Biochemist: The target is MarR, the multiple antibiotic resistance protein from Eubacteriales, or possibly one domain of it. The site spans helices, strands and loops, mixing aromatic side chains with lysines and glutamates.

The target sequence is MNDFDNSLGYLLNIAAAINKNALFSVLAPYEITPEQFTLLTKIYTSSNGKTQRQLANETYKDEANTTRILKKLELKGYVEKLPGTKDKRNNFVFITEKGMGLIKILKPLVTDYRKSILKNLSEEEIKNMKAILKKLIEN

The starting minibinder, 75 residues long, is EEEEEEGEEEEEEQEEEETKAKIKRILARYQARLARLQRRERRRGGHHDEEEESDEEEIRALRASIAFLRRMLAQ

Predicted starting complex, target first:
Amino acid sequence: MNDFDNSLGYLLNIAAAINKNALFSVLAPYEITPEQFTLLTKIYTSSNGKTQRQLANETYKDEANTTRILKKLELKGYVEKLPGTKDKRNNFVFITEKGMGLIKILKPLVTDYRKSILKNLSEEEIKNMKAILKKLIEN
Amino acid sequence: EEEEEEGEEEEEEQEEEETKAKIKRILARYQARLARLQRRERRRGGHHDEEEESDEEEIRALRASIAFLRRMLAQ
Repeated sequence: MNDFDNSLGYLLNIAAAINKNALFSVLAPYEITPEQFTLLTKIYTSSNGKTQRQLANETYKDEANTTRILKKLELKGYVEKLPGTKDKRNNFVFITEKGMGLIKILKPLVTDYRKSILKNLSEEEIKNMKAILKKLIEN
Repeated sequence: EEEEEEGEEEEEEQEEEETKAKIKRILARYQARLARLQRRERRRGGHHDEEEESDEEEIRALRASIAFLRRMLAQ
């Protein structure tokens, strides 16, 4: 048995890649990437009006990557940025009505597709996995 | 770094007026959305269900965002 193949870091990376690839096919007709969809959804559901730093801390823990994703969303008209009054490098991010419209279309499609890729897991396994992952995500 | 800060200050004066205009547009959109949600909530008669609970969460978030935007304008 190979310790690397059972390592938590390896397993997490592979599972994330599988989940991202599954999202890609659903999102491709709408010209939005899994990362763009994830960040836009986070903004829509709980983080509207947050700074770029706050959004990075709540999602990917990578400010540079978050900035690149937000720039793409802004260019597509899904979000708007407002500069901070005290720290002008911190931008506050707001979803547009175009962005809200996209999320309303995509959320049910992604939900349906995610059910299909999780079909080999019991409801209990999914529940336990979510609880464990939330602990890992929360600092 | 000094050249970037001087350019940022000049851009700040120009961008401050644009920022206030953006804040006002976002504020107006959020206020209109809040009003629509509040009208829907009154028409439903206040019975608690999943749709009303989702609206209540959005209303709370909109109120917080509106308050924040108003503070930004007051500066």

Structural biologist: All structures and binding effects here are computed rather than measured, and may be mistaken. The starting design, our initial running best, has no reliable placement on the target.

Biochemist: What does p.Arg33His do in the binder's first helix?

Structural biologist: Predicted binding is unchanged. Trading a long, charged side chain for a compact ring leaves the placement uncertain, so the starting design stays.

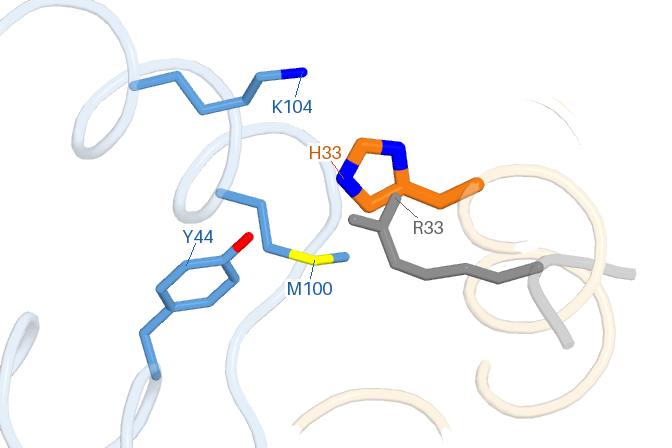
Binder p.Arg33His near target Tyr44, Met100 and Lys104, with the old side chain gray, the new one orange and target residues blue. These views use one predicted model apiece and draw its polar contacts as dashes; the description keeps to bonds found in a majority of the models.

Biochemist: And p.Glu12Lys, earlier in that helix?

Structural biologist: It ranks about the same. Reversing this charge yields no dependable complex from which to read contacts, and it is not kept.

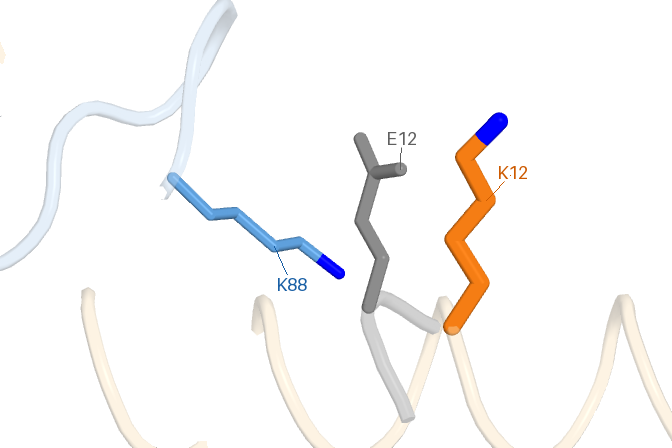
Binder p.Glu12Lys near target Lys88.

Biochemist: How about p.Arg36Leu, also in the first helix?

Structural biologist: No change in affinity is expected. With a hydrophobic side chain replacing the charge, the binder's position remains unresolved, so we keep the original.

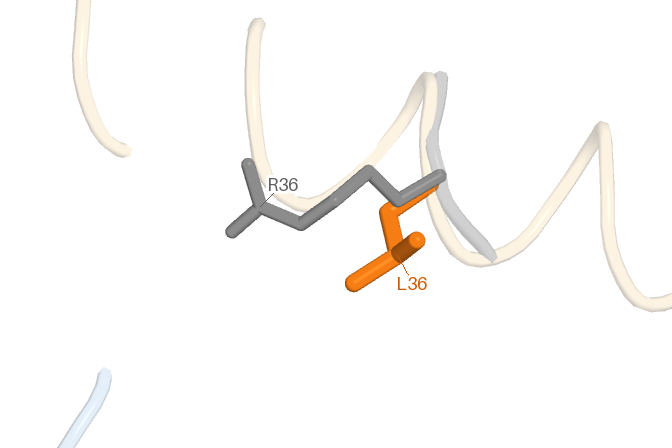
Binder p.Arg36Leu, with no target residue close enough to draw.

Biochemist: What about p.Met72Glu in the second helix, with p.Gln75Asn at the tail?

Structural biologist: The mutant is about as likely to bind, by the model. Neither version docks convincingly, and the pair is set aside.

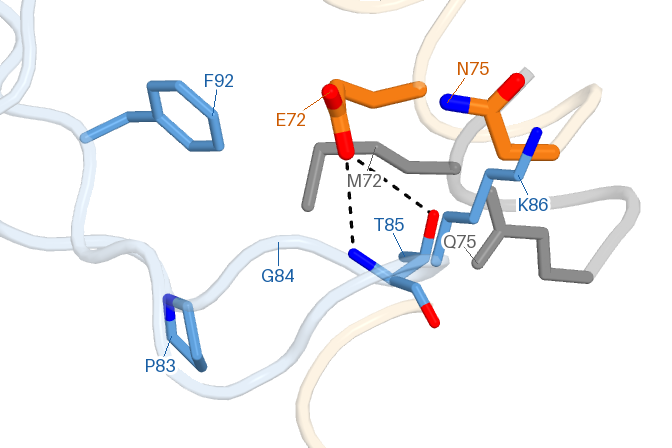
Binder p.Met72Glu and p.Gln75Asn near target Thr85, Lys86 and Phe92.

Biochemist: And p.Lys22Arg with p.Phe68Trp, one in each helix?

Structural biologist: Predicted binding is weaker. One substitution preserves a charge and the other enlarges a ring, but without a trustworthy structure, contacts cannot explain the decline. Both are dropped.

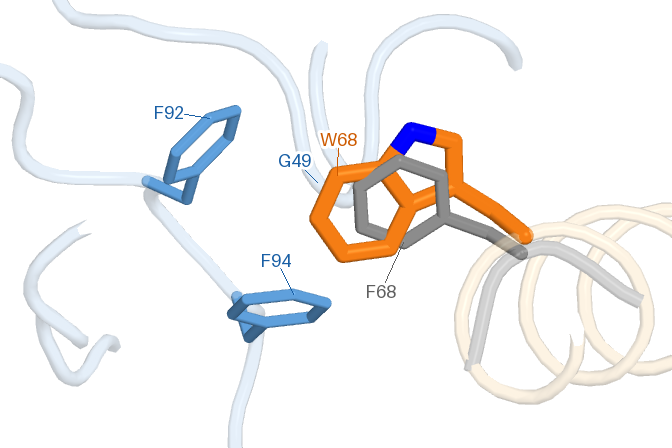
Binder p.Phe68Trp near target Gly49, Phe92 and Phe94.

Biochemist: What happens when p.Arg33His comes with p.Ser65Asn in the second helix?

Structural biologist: That is predicted to strengthen binding, and the pair becomes the running best. A defined complex now emerges. Binder His33 hydrogen bonds to target Tyr44 and rests against both Tyr44 and Met100. Binder Asn65 hydrogen bonds to the target backbone at Ser46 and Gly49, and lies against Asn48.

An asparagine amide reaches farther than a serine hydroxyl, which may help it engage that loop. Since His33 alone made no difference, Asn65 appears to matter, though it may need the histidine alongside it.

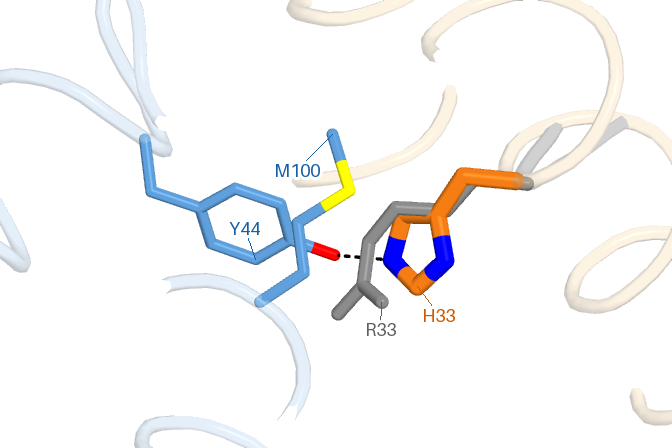
Binder p.Arg33His near target Tyr44 and Met100.

Biochemist: On that background, what of p.Thr19Ile in the first helix and p.Glu58Gln in the second?

Structural biologist: The ranking holds steady, and neither is adopted. Binder Thr19 only grazes target Leu82, whereas isoleucine settles against Pro83. Binder Gln58 retains the glutamate's contact with target Tyr44 but, being neutral, loses the salt bridge to Lys107. The effects might cancel, or both might be small.

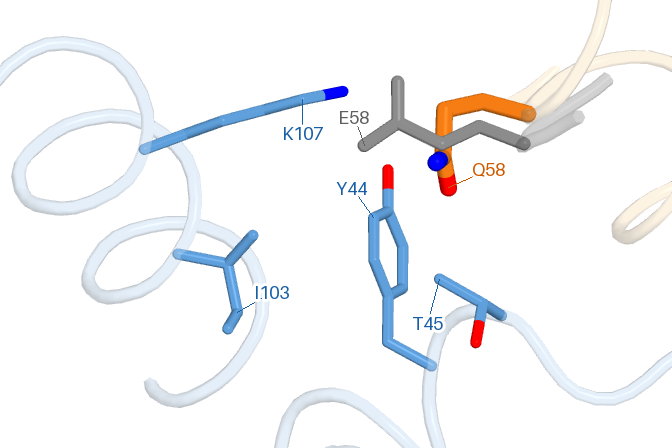
Binder p.Glu58Gln near target Tyr44 and Lys107.

Biochemist: How do p.Asp55Gln and p.Met72Tyr fare, both in the second helix?

Structural biologist: They are expected to reduce affinity, so the running best stands. Binder position 55 merely shifts from brushing target Lys107 to brushing Lys104. Tyr72 keeps the methionine's contact with target Leu82, adds Phe92 and hydrogen bonds to the Pro83 backbone.

Elsewhere, binder Leu62 gains target Met100, but binder Ile26 loses Phe94, and binder Arg29 loses Thr96 and the Ile95 backbone. The bulky ring may displace the first helix, though neither substitution is isolated.

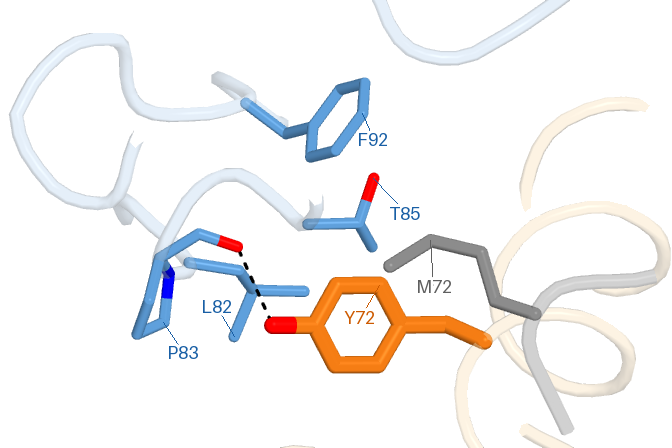
Binder p.Met72Tyr near target Leu82, Pro83 and Phe92.

Biochemist: And p.Glu57Gln with p.Phe68Val, in the same helix?

Structural biologist: This mutant ranks lower and is discarded. Binder Glu57 has no consistent partner here, and glutamine just skims target Thr45. Binder Phe68 lies against target Gly49, Phe92 and Phe94, while valine reaches only the two rings. Binder Asn65 gains Phe94 but loses Asn48 and the Ser46 backbone, and binder His33 no longer rests on Tyr44. The smaller side chain may let the interface shift.

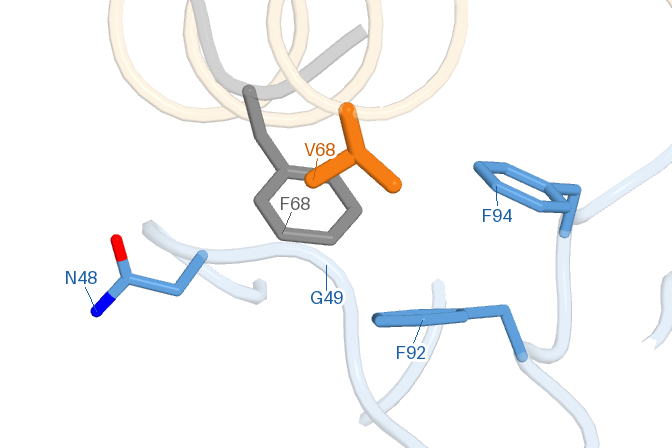
Binder p.Phe68Val near target Gly49, Phe92 and Phe94.

Biochemist: What about p.Leu37Ile in the first helix with p.Glu50Lys in the second?

Structural biologist: Predicted binding stays level, and we keep neither. Either isomer at binder position 37 only brushes target Tyr44. Binder Glu50 has a marginal contact with target Lys115, and lysine finds no regular partner. Both positions seem peripheral.

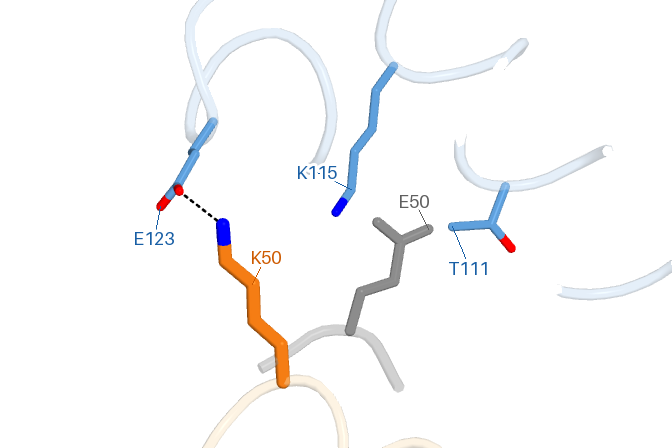
Binder p.Glu50Lys near target Thr111, Lys115 and Glu123.

Biochemist: And p.Asp55Ala together with p.Phe68His?

Structural biologist: That mutant is far less likely to bind, by the model, and is rejected. The binder can no longer be placed reliably. Its Asp55 had only a glancing contact with target Lys107, whereas its Phe68 met Gly49, Phe92 and Phe94. A smaller, polar ring on that hydrophobic patch is a plausible cause, but the alanine could contribute.

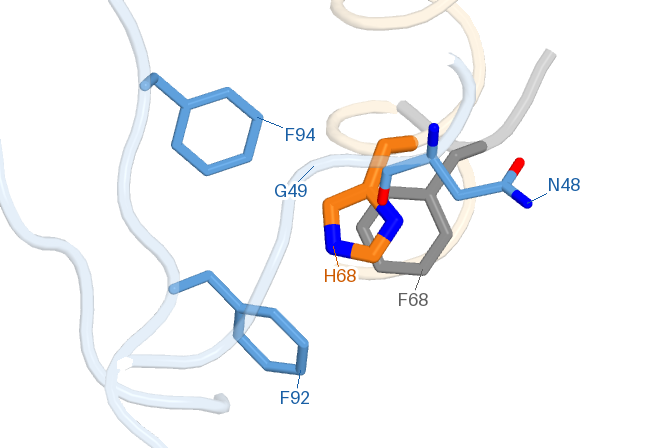
Binder p.Phe68His near target Gly49, Phe92 and Phe94.

Biochemist: What does p.Ile23Tyr do in the first helix?

Structural biologist: It is expected to enhance affinity, and joins His33 and Asn65 in the running best. The isoleucine contacts only target Leu82. Tyrosine retains that, extends to Thr85 and Phe94, and hydrogen bonds to the Pro83 backbone. Binder Met72 moves from Leu82 to Gly84 and Thr85, with its backbone hydrogen bonding to Thr85, while binder Lys22 loses a bond to the target's Lys81 backbone.

Tyrosine probably suits this spot because its ring covers nonpolar surface while its hydroxyl can satisfy exposed backbone.

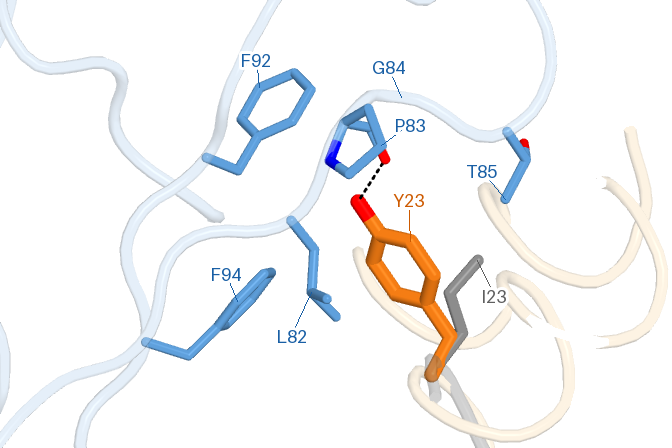
Binder p.Ile23Tyr near target Leu82, Pro83, Thr85 and Phe94.

Biochemist: How about p.Ile26Leu, a turn further along, with p.Asp55Asn?

Structural biologist: Predicted binding is stronger, and both enter the running best. Binder Ile26 contacts target Glu80, Leu82 and Phe94, while leucine keeps only Phe94. Binder Asp55 has no lasting partner in this complex, but asparagine hydrogen bonds to target Lys104.

Binder His33 gains target Glu97, and binder Glu57 and the Glu58 backbone engage Tyr44. Binder Arg29 lets go of target Ile95, Thr96 and Glu97. The helices may sit more favorably overall, but the credit cannot be divided between the substitutions.

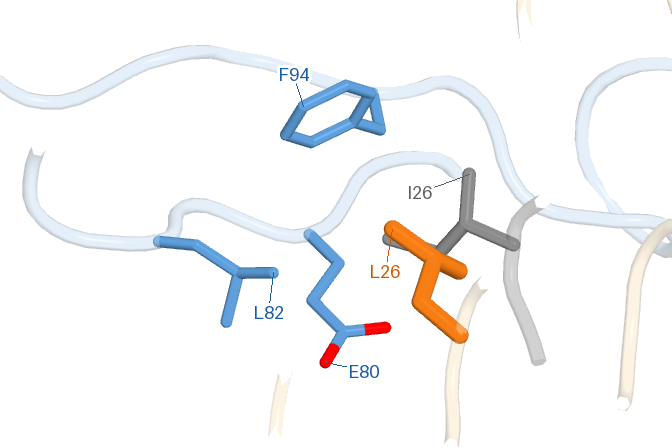
Binder p.Ile26Leu near target Glu80, Leu82 and Phe94.

Biochemist: What about p.Met72Leu alone?

Structural biologist: It ranks much the same, so methionine stays. Binder Met72 touches target Thr85 and Phe92, and the shorter leucine only Phe92. Binder Tyr23 also loses target Phe94, and binder Gln75 loses Lys86. Those contacts seem individually modest, or dispensable while a hydrophobic side chain still covers Phe92.

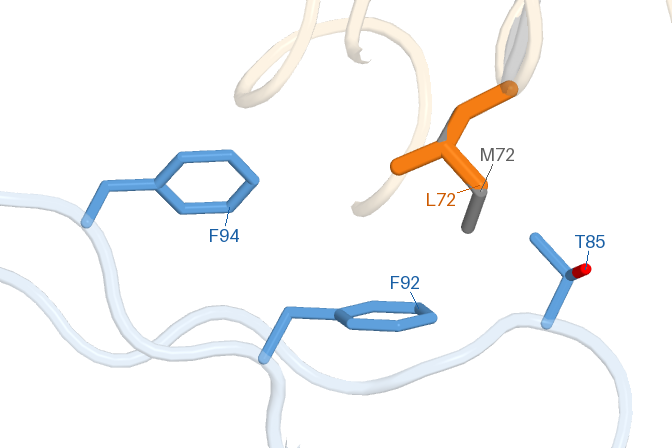
Binder p.Met72Leu near target Thr85 and Phe92.

Biochemist: And p.Asn55Asp combined with p.Phe68Leu?

Structural biologist: The pair is predicted to weaken binding and is not retained. Binder Asp55 turns the hydrogen bond with target Lys104 into a salt bridge. Binder Leu68 keeps target Phe94 and picks up Asn48, but gives up Gly49 and Phe92. Leucine may lack the breadth of the ring, although this mutant also undoes part of the previous gain, so either substitution could be responsible.

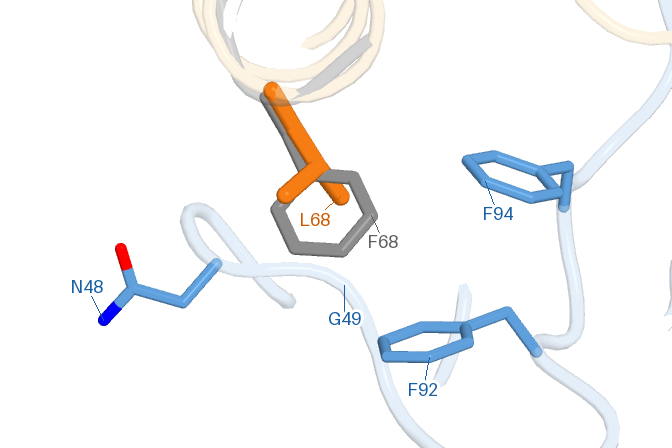
Binder p.Phe68Leu near target Asn48, Gly49, Phe92 and Phe94.

Biochemist: How does p.Ala61Thr fare, midway along the second helix?

Structural biologist: Affinity is expected to stay similar, and alanine remains. Both side chains lie against target Tyr44, and threonine adds a hydrogen bond to its backbone. Target Met100 exchanges binder His33 for binder Tyr30. The new bond may only repay the cost of taking a hydroxyl out of water.

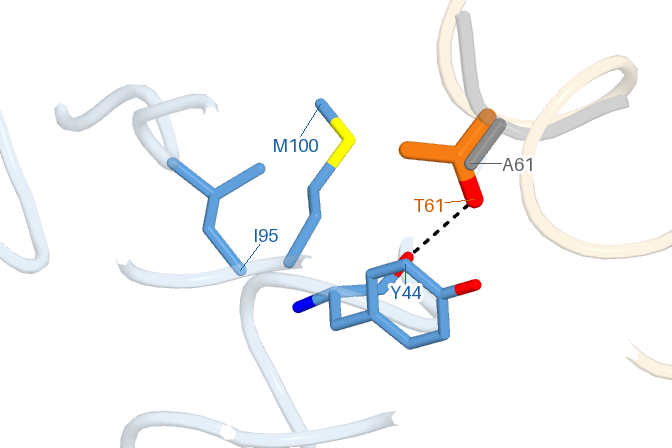
Binder p.Ala61Thr near target Tyr44 and Met100.

Biochemist: What does p.Phe68Val do by itself?

Structural biologist: Predicted binding is weaker, so phenylalanine is kept. Like leucine, valine touches target Asn48 and Phe94 while losing Gly49 and Phe92, and binder Met72 also parts from target Thr85. This isolates position 68 as important. A broad, nonpolar ring apparently spans the loop and both target phenylalanines in a way valine cannot.

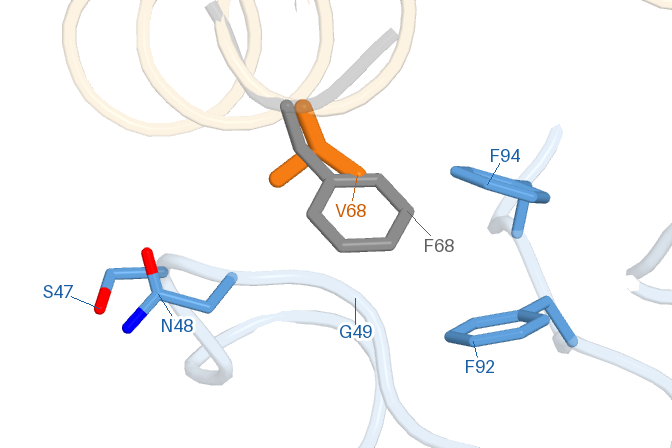
Binder p.Phe68Val near target Asn48, Gly49, Phe92 and Phe94.

Biochemist: And p.Glu58His with p.Met72Leu?

Structural biologist: They rank level with the running best, which stays. Binder His58 preserves the glutamate's backbone bond to target Tyr44 and its contact with Met100. It adds packing against Tyr44 and hydrogen bonds to Tyr44 and the Met100 backbone, but forfeits the Lys104 salt bridge. Binder Glu51 takes over that bridge, and binder Ser54 also meets Lys104.

Binder Leu72 again keeps only target Phe92, while binder Tyr23 loses Phe94, Asn55 loses Lys104 and Glu57 loses Tyr44. It looks like an even trade.

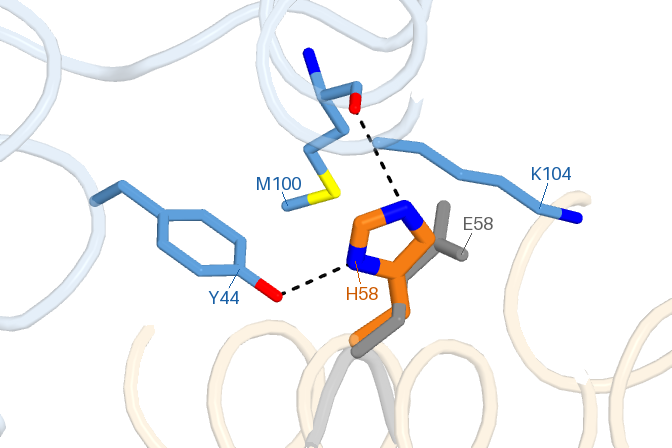
Binder p.Glu58His near target Tyr44, Met100 and Lys104.

Biochemist: What about p.Thr19Asn?

Structural biologist: The model finds it no more or less likely to bind, and threonine stays. Binder Thr19 lightly brushes target Pro83, Gly84 and Thr85. Asparagine sits more closely against Pro83, while binder Gln75 loses target Lys86. As isoleucine also suggested, this edge position seems tolerant.

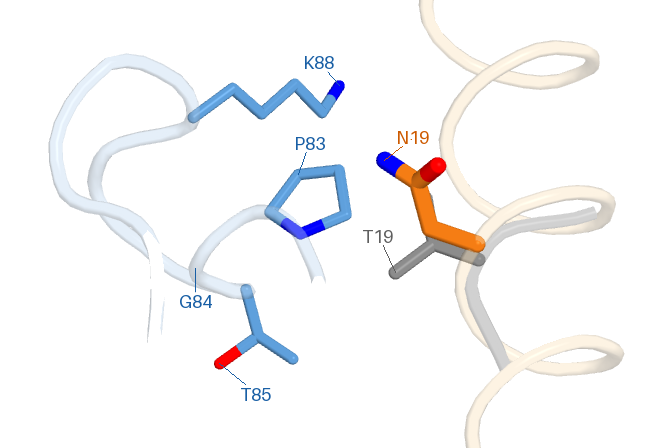
Binder p.Thr19Asn near target Pro83, Gly84 and Thr85.

Biochemist: Which design comes out best overall?

Structural biologist: The one carrying p.Ile23Tyr, p.Ile26Leu, p.Arg33His, p.Asp55Asn and p.Ser65Asn. It ranks far higher than the start, with a confidently predicted interface.

Its sequence is EEEEEEGEEEEEEQEEEETKAKYKRLLARYQAHLARLQRRERRRGGHHDEEEESNEEEIRALRANIAFLRRMLAQ

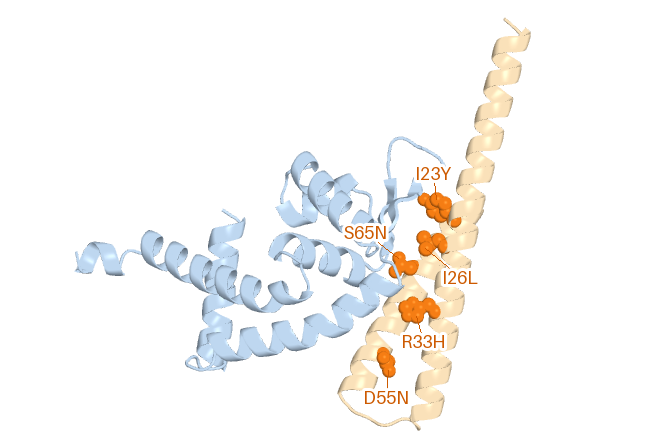
The whole final complex, with the target pale blue, the binder pale orange and side chains that differ from the start as orange spheres.

Biochemist: So what does this target want from a binder?

Structural biologist: The predictions favor hydrophobic cover over the target's Leu82, Phe92 and Phe94. The best supported choices are phenylalanine at binder position 68 and tyrosine at 23, which also bonds to the target backbone. Binder Leu26, Leu69 and either methionine or leucine at 72 complete that patch.

A second patch, around target Tyr44 and Met100, takes binder His33, Glu58, Leu62 and a small residue at 61. Binder Asn65 accompanies the first defined complex, though its loop contacts are not evident in the final one. Around the rim, binder Glu15, Arg29, Arg36, Glu57 and Glu58 pair with target Lys88, Glu80, Glu97, Lys107 and Lys104, respectively, and binder Asn55 hydrogen bonds to Lys104.

The predictions argue against smaller or more polar side chains at binder position 68, and more tentatively against tryptophan there or tyrosine at 72, each seen only in a pair. Extra contacts at 19, 58 or 61 bring no evident gain, so the model favors preserving the aromatic core over simply adding bonds around it.